Interviewer: The starting design is a 65-residue minibinder against a Cof-type HAD-IIB family hydrolase from the Terrabacteria group.

Target sequence: MKSKLLSKTLYVSDLDGTLLNNEAKLTHRTINILNSLMDKGILFTIATARSIASVKYIINDLKLTLPIILMNGVCIYDPIKKEYINIEAFNKEDIRLLISIIEENSLKGFMYTIKEGELSTYYEDLSNKALIDFYEERIKRYNKPFIAVNKFSLLMDEPLIYFVLMDYKEKLEPIYRIIQTFPNINSVFYRDNYAKDMWYLEIFSRKASKYHGVQFLRSYLSVENIIGFGDNQNDIALLKACDKFYAVENAIKELKLKADGIIGRNTEDSIALWIKEKVEI

Starting design: GMTFEETLEVAEALTEKLIRETEQKLRDFAREGSKDFDAIRKTEMTLGRLERTLREIRRLLRELS

Co-folded model of the target and the binder:
Amino acid sequence: MKSKLLSKTLYVSDLDGTLLNNEAKLTHRTINILNSLMDKGILFTIATARSIASVKYIINDLKLTLPIILMNGVCIYDPIKKEYINIEAFNKEDIRLLISIIEENSLKGFMYTIKEGELSTYYEDLSNKALIDFYEERIKRYNKPFIAVNKFSLLMDEPLIYFVLMDYKEKLEPIYRIIQTFPNINSVFYRDNYAKDMWYLEIFSRKASKYHGVQFLRSYLSVENIIGFGDNQNDIALLKACDKFYAVENAIKELKLKADGIIGRNTEDSIALWIKEKVEI
Amino acid sequence: GMTFEETLEVAEALTEKLIRETEQKLRDFAREGSKDFDAIRKTEMTLGRLERTLREIRRLLRELS
């Protein structure tokens, strides 16, 4: 009959500030609820700014079988095959322009590649506190591998996918505005939570967003109904791709105003409990 | 879509605009007799970075011609 034409619902959650608690961890309760729901056939995945380097440790106990949206949609990763099924790299002209601007302005940060299925993270130096703190925190918490290079320009032929630059707002903001004129480049500019004078400028392909990641999954999984959850600015793209979207209580005002509803806080297992209640009805 | 040359031309125009805005901020500090030396210094540094960026964009445009 036509029961196979009924839309299946995919649930997609952001990690930080949404599914994760304030220690950037999944609680035992969230893990148990979500694993139980997935065992019953509920379609669940995540969409995050994080790379696989940290995500694999964070979600270790979660039985995800569906592709995961990583690095704001730059990567889509199959957790069963342990391989990338979509990667949005920079084109060569944009790489040349970006590296030229970064070097001419002495901007520092981290540059990412995926080559033969392997993520690599490169840096030139650790010349400010934000760089040091990022480096040490990622090593300490996630044993993230980092590779020093003399100059990013030595890697112009590599499959570059992402930059994270860290400096003063006054140094980065004009560069952010210029990069926004690049038709094939996307970027996110935001304040560091801990080093209050420091800002992050993340740069990636315009073909990548949580929107495009979800649209890829919609087609790849043949789902017609998608429910999303999020808390922050990069989740506006996630919201736009979903049929329904719910903001956590701790979300930014703009996201709450656009959401279909507001649920509990990230510290209250709110995503898992909401999905469980929805499905039982 | 935009060609690489068209991208550089748009970036050049925006960078020129940002330079003019930054120069205006410096003139405003001078006209007002501002003693916010940290803001003046940061604005001067921003101008220098924008000027270097403009030179690089123009260099890339020359390579295309």
């Amino acid at each position: 009959m036509k029961s196979k034409l009924l839309s299946k619902t995919l649930y997609v959650s952001d990690l930080d500030g949404t599914l994760l608690n304030n220690e950037a961890k999944l609680t035992h309760r969230t893990i148990n609820i979500l694993n139980s729901l997935m065992d019953k056939g509920i379609l669940f995945t995540i969409a995050t700014a994080r790379s696989i380097a940290s995500v694999k440790y964070i979600i270790n106990d979660l039985k995800l079988t569906l592709p995961i949206i990583l690095m704001n949609g730059v990567c889509i990763y199959d957790p069963i095959k342990k391989e990338y099924i979509n990667i949005e790299a920079f084109n060569k002209e944009d790489i040349r322009l970006l590296i030229s601007i970064i070097e001419e302005n002495s901007l520092k940060g981290f540059m990412y590649t995926i080559k033969e299925g392997e993520l690599s993270t490169y840096y030139e130096d650790l010349s400010n506190k934000a760089l040091i703190d990022f480096y040490e925190e990622r090593i300490k918490r996630y044993n993230k591998p980092f590779i020093a290079v003399n100059k990013f320009s030595l890697l112009m032929d590599e499959p570059l996918i992402y930059f994270v630059l860290m400096d003063y707002k006054e140094k980065l903001e004009p560069i952010y505005r210029i990069i926004q004129t690049f038709p094939n480049i996307n970027s996110v500019f935001y304040r560091d939570n801990y080093a209050k004078d420091m800002w992050y400028l993340e740069i990636f392909s315009r073909k990548a967003s949580k929107y495009h990641g979800v649209q890829f999954l919609r087609s790849y999984l043949s789902v017609e109904n998608i429910i999303g959850f999020g808390d922050n600015q990069n989740d506006i793209a996630l919201l736009k791709a979903c049929d329904k979207f719910y903001a956590v209580e701790n979300a930014i005002k703009e996201l709450k105003l656009k959401a279909d509803g507001i649920i509990g806080r990230n510290t209250e297992d709110s995503i898992a409990l909401w999905i469980k209640e929805k499905v039982e009805i | 879509g935009m060609t690489f040359e068209e991208t550089l031309e748009v970036a050049e125009a925006l960078t020129e605009k940002l330079i003019r805005e930054t120069e205006q901020k410096l003139r405003d500090f001078a006209r007002e007799g501002s003693k916010d030396f940290d803001a003046i210094r940061k604005t001067e540094m921003t101008l220098g970075r924008l000027e270097r960026t403009l030179r690089e964009i123009r260099r890339l445009l020359r390579e295309l011609s």

How does the binder sit?

Designer: It lays two helices across a mostly helical patch. On helix 1, F4 and L8 rest against the target's L97, T15 and L18 meet its I178, and E21 forms a salt bridge with its R177. On helix 2, R49 lies against the target's N105 and K171, L50 against its P174, and L60 against its L97, while R52, T53 and E56 supply hydrogen bonds. Nothing here is measured: both the structures and the effects of mutations are computed predictions.

Interviewer: Would you expect T15Y to loosen this binder's hold on the target?

Designer: Yes, the predicted hold loosens. T15, on helix 1, fits against the target's I178, and with tyrosine there the binder has no reliable placement. The ring may be too large for a space that suits threonine.

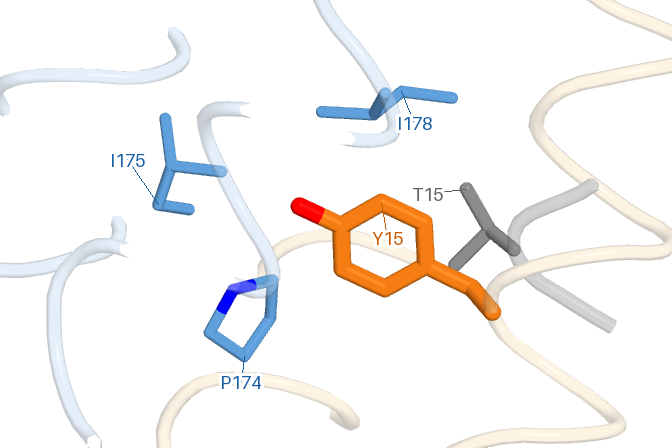
T15Y near the target's P174, I175 and I178, with the old side chain gray, the new one orange and target residues blue. These views use one predicted model apiece and draw its polar contacts as dashes; the text follows the consensus of the predictions, so the two can differ.

Interviewer: Quick sanity check on E21K: gain, loss, or wash?

Designer: A predicted loss. The binder's glutamate pairs with the target's R177, whereas the lysine mutant cannot be placed with confidence. Reversing the charge probably turns attraction into repulsion.

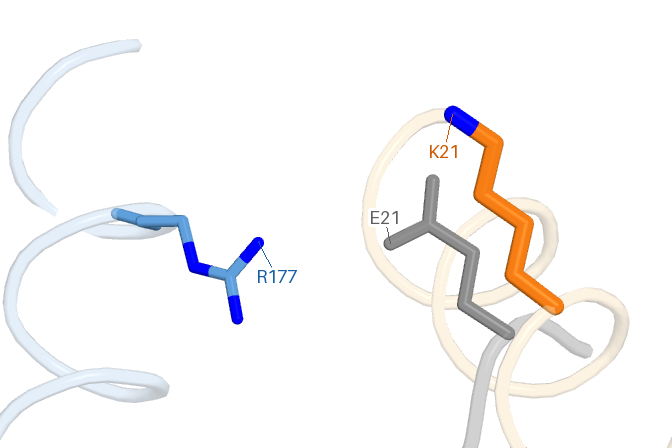
E21K beside the target's R177.

Interviewer: Does E56Q strengthen or weaken the complex?

Designer: It weakens the modelled complex. The binder's E56 hydrogen bonds to the target's S100 but lies near the like charge of its E104. Glutamine removes that charge, yet the binding arrangement becomes uncertain, so neutrality alone seems insufficient.

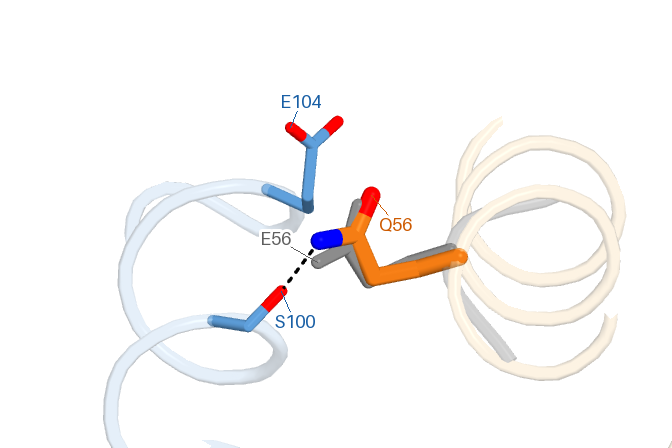
E56Q with the target's S100 and E104.

Interviewer: Rank E56H against the best design so far: which binds more strongly?

Designer: The starting design, still the best, is predicted to bind more strongly. Histidine also yields no dependable pose. Its polar ring may be a poor substitute for glutamate against the target's S100.

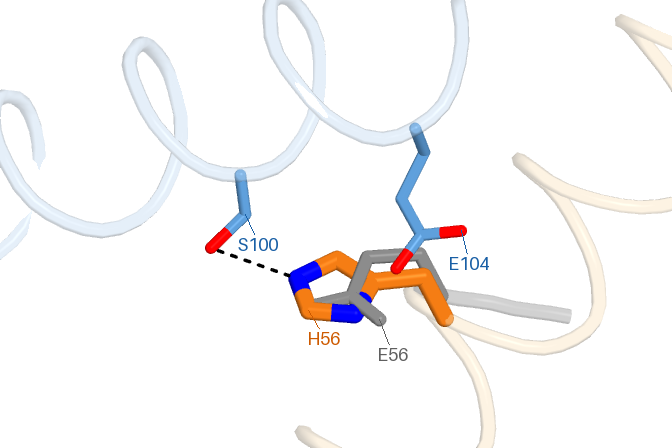
E56H with the target's S100 and E104.

Interviewer: Would you expect R52E to loosen the hold?

Designer: Yes, it is expected to loosen. The binder's R52 donates a hydrogen bond to the backbone of the target's E104. Glutamate cannot do that, and it brings negative charge toward an acidic stretch, which may be why the mutant's position is unresolved.

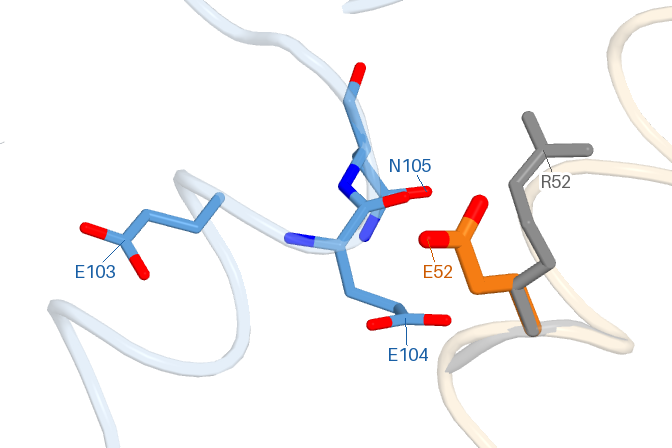
R52E laid onto the earlier design's pose, with the target's E103, E104 and N105.

Interviewer: And L60F: gain, loss, or wash?

Designer: A predicted gain, and this mutant becomes the best design so far. Near the end of helix 2, leucine touches the target's L97, while phenylalanine reaches its R96 and S100 as well. The broader ring plausibly covers this surface better. Elsewhere, the binder's T53 gains packing against the target's I101 and I178, and binder R55 forms a salt bridge with target E104, although binder E56 loses its packing against target S100.

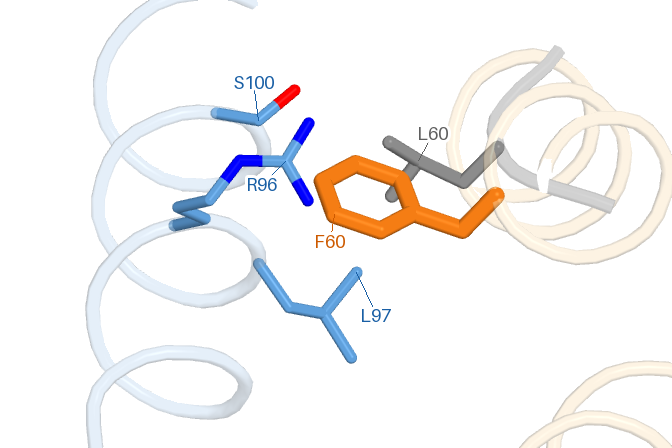
L60F with the target's R96, L97 and S100.

Interviewer: With F60 carried forward, does L50S strengthen or weaken the complex?

Designer: It weakens it greatly in the prediction. The binder's L50 rests on the nonpolar ring of the target's P174. Serine is small and polar, so it likely leaves that ring uncovered, and no convincing complex emerges.

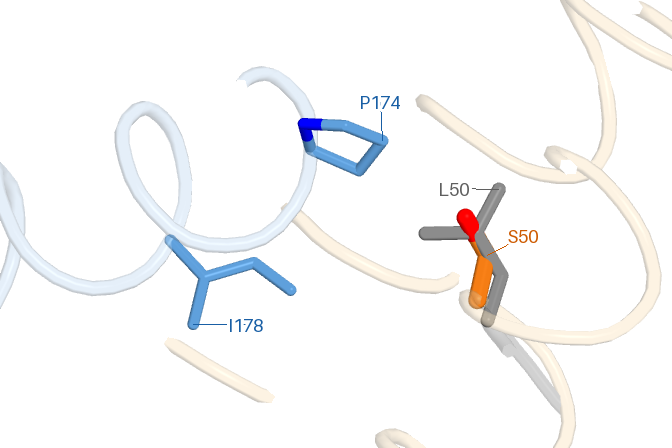
L50S with the target's P174 and I178.

Interviewer: Rank E56L against the best design so far.

Designer: The mutant is predicted to bind far more strongly, so L56 is kept alongside F60. Glutamate's hydrogen bond to the target's S100 goes, as does the like charge beside its E104, and leucine nestles against its S100, I101 and E104. Since glutamine and histidine both fare worse than glutamate, I infer that nonpolar packing matters beyond charge removal, though those mutants lack F60.

On helix 1, L14 gains contact with the target's R177 and I178, and L18 with its P174. The binder's T53 packing and R55 salt bridge that came with F60 drop away.

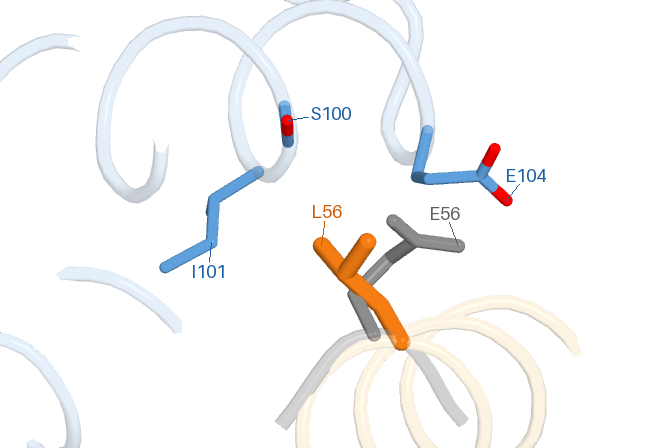
L56 and the glutamate it replaces in E56L, with the target's S100, I101 and E104.

Interviewer: Would you expect L50D to loosen the hold?

Designer: Yes, the predicted hold is much looser. The binder's L50 now only grazes the target's P174 and I178, yet aspartate leaves no trustworthy pose. Such light contact doesn't explain so large a loss. Taken with serine, it suggests that a short polar side chain is costly beside this nonpolar patch, or that leucine supports the binder's own fold.

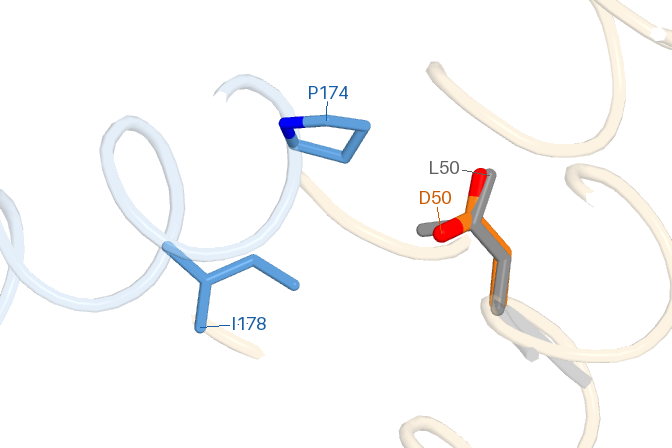
L50D with the target's P174 and I178.

Interviewer: Quick check on F60Y: gain, loss, or wash?

Designer: A computed loss, so F60 stays. Tyrosine keeps the ring's contacts with the target's R96, L97 and S100, and adds hydrogen bonds to S100 and the backbone of R96. The contacts alone don't account for the result. Perhaps those bonds fail to repay the cost of stripping water from the hydroxyl.

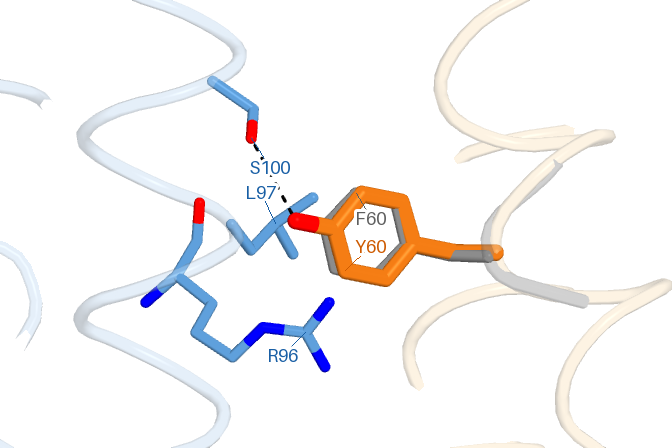
F60Y with the target's R96, L97 and S100.

Interviewer: Does R49V strengthen or weaken the complex?

Designer: It strengthens the modelled complex, and V49 joins L56 and F60 in the best design so far. Arginine lies against the target's N105 and K171; valine keeps both and adds its P174 and I175. A compact nonpolar group probably suits that patch, and removing a positive charge near the lysine may help.

The binder's A11 also picks up the target's F182, and binder M45 meets target E170 and K171, while binder L14 eases away from target R177, I178 and T181.

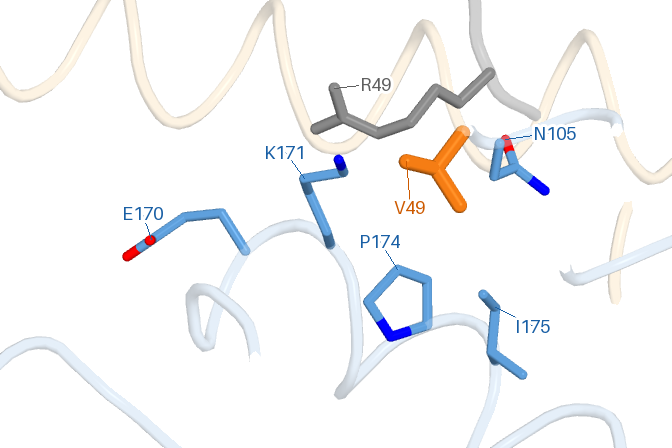
R49V with the target's N105, E170, K171, P174 and I175.

Interviewer: Which binds more strongly, K42L or the best design so far?

Designer: Neither; the predictions look equivalent, and K42 stays. At this helix 2 position, lysine and leucine both lean on the target's E170, so the charge seems to add little. The binder's M45 loses its contact with that glutamate at no evident cost.

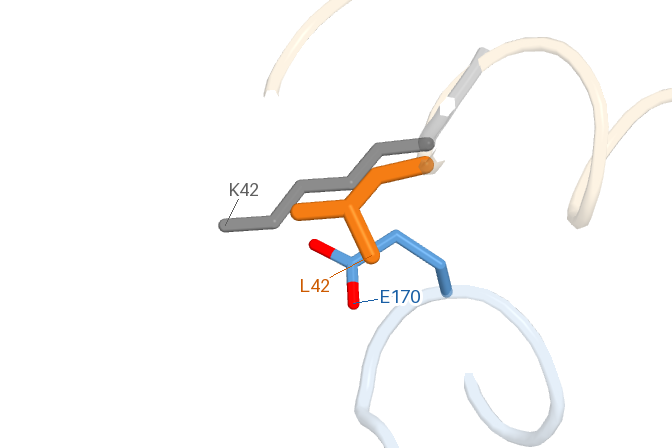
K42L beside the target's E170.

Interviewer: Would you expect G48L to loosen the hold?

Designer: No, the predicted hold is about the same, and the mutation is not kept. Glycine and leucine alike only brush the target's N105 from helix 2, so the added bulk seems to find little to cover. The binder's R52 loses a hydrogen bond to that asparagine.

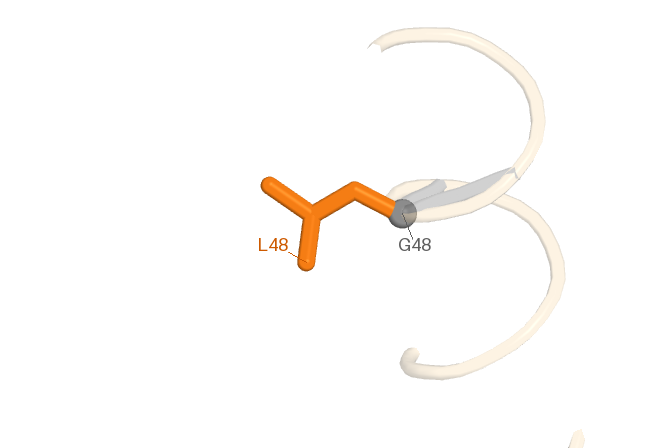
G48L, with no target residue close enough to be drawn.

Interviewer: Is L14Y a gain, a loss, or a wash?

Designer: A predicted wash, so L14 remains. Leucine on helix 1 skims the target's R177, I178 and T181. Tyrosine presses against them and hydrogen bonds to that arginine. Why the closer contact brings no benefit is unclear.

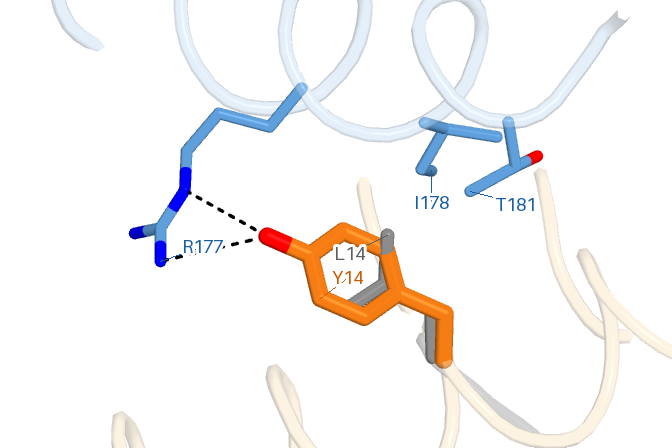
L14Y with the target's R177, I178 and T181.

Interviewer: Does K42T strengthen or weaken the complex?

Designer: It does neither in the prediction, and lysine again stays. Threonine still touches the target's E170, while the binder's M45 lets go of it. With lysine, leucine and threonine comparable, the position looks tolerant.

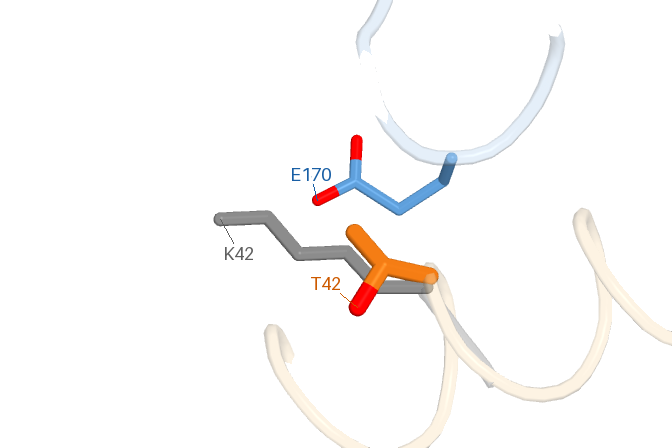
K42T beside the target's E170.

Interviewer: Rank L50F against the best design so far.

Designer: Their predicted binding is about equal, so L50 is retained. Phenylalanine keeps leucine's contact with the target's P174 and extends to its I178. Set beside serine and aspartate, this suggests that a sizeable nonpolar side chain is needed and that leucine is large enough.

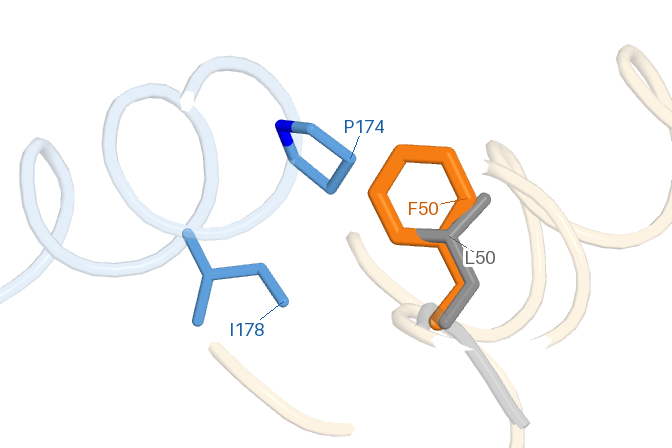
L50F with the target's P174 and I178.

Interviewer: Which design ranks best overall?

Designer: The one carrying R49V, E56L and L60F. It is predicted to bind far better than the start, with a confidently modelled interface.

Its sequence: GMTFEETLEVAEALTEKLIRETEQKLRDFAREGSKDFDAIRKTEMTLGVLERTLRLIRRFLRELS

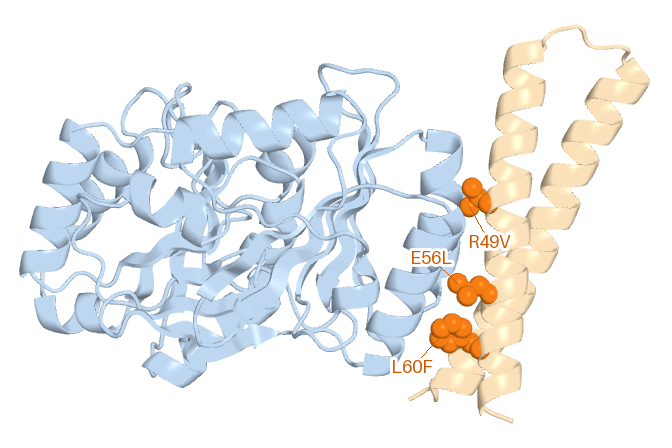
The whole final complex, with the target pale blue, the binder pale orange and the side chains changed by R49V, E56L and L60F as orange spheres.

Interviewer: So what does this target want from a binder?

Designer: The predictions favor a largely nonpolar face on helix 2. That means valine at 49 against the target's P174 and I175, leucine or phenylalanine at 50 over its P174, leucine at 56 against its S100 and I101, and phenylalanine at 60 across its R96, L97 and S100.

Around that face, they favor arginine at binder position 52, beside the target's E104 and N105, and a modest side chain such as threonine at 15, against its I178. Glutamate is preferred to lysine at binder position 21, although its salt bridge is absent from the final model. Binder positions 14, 42 and 48 tolerate the replacements considered without benefiting.

The predictions argue against short polar groups at 50, polar side chains at 56, charge reversal at 21 or 52, and tyrosine at 15 or 60.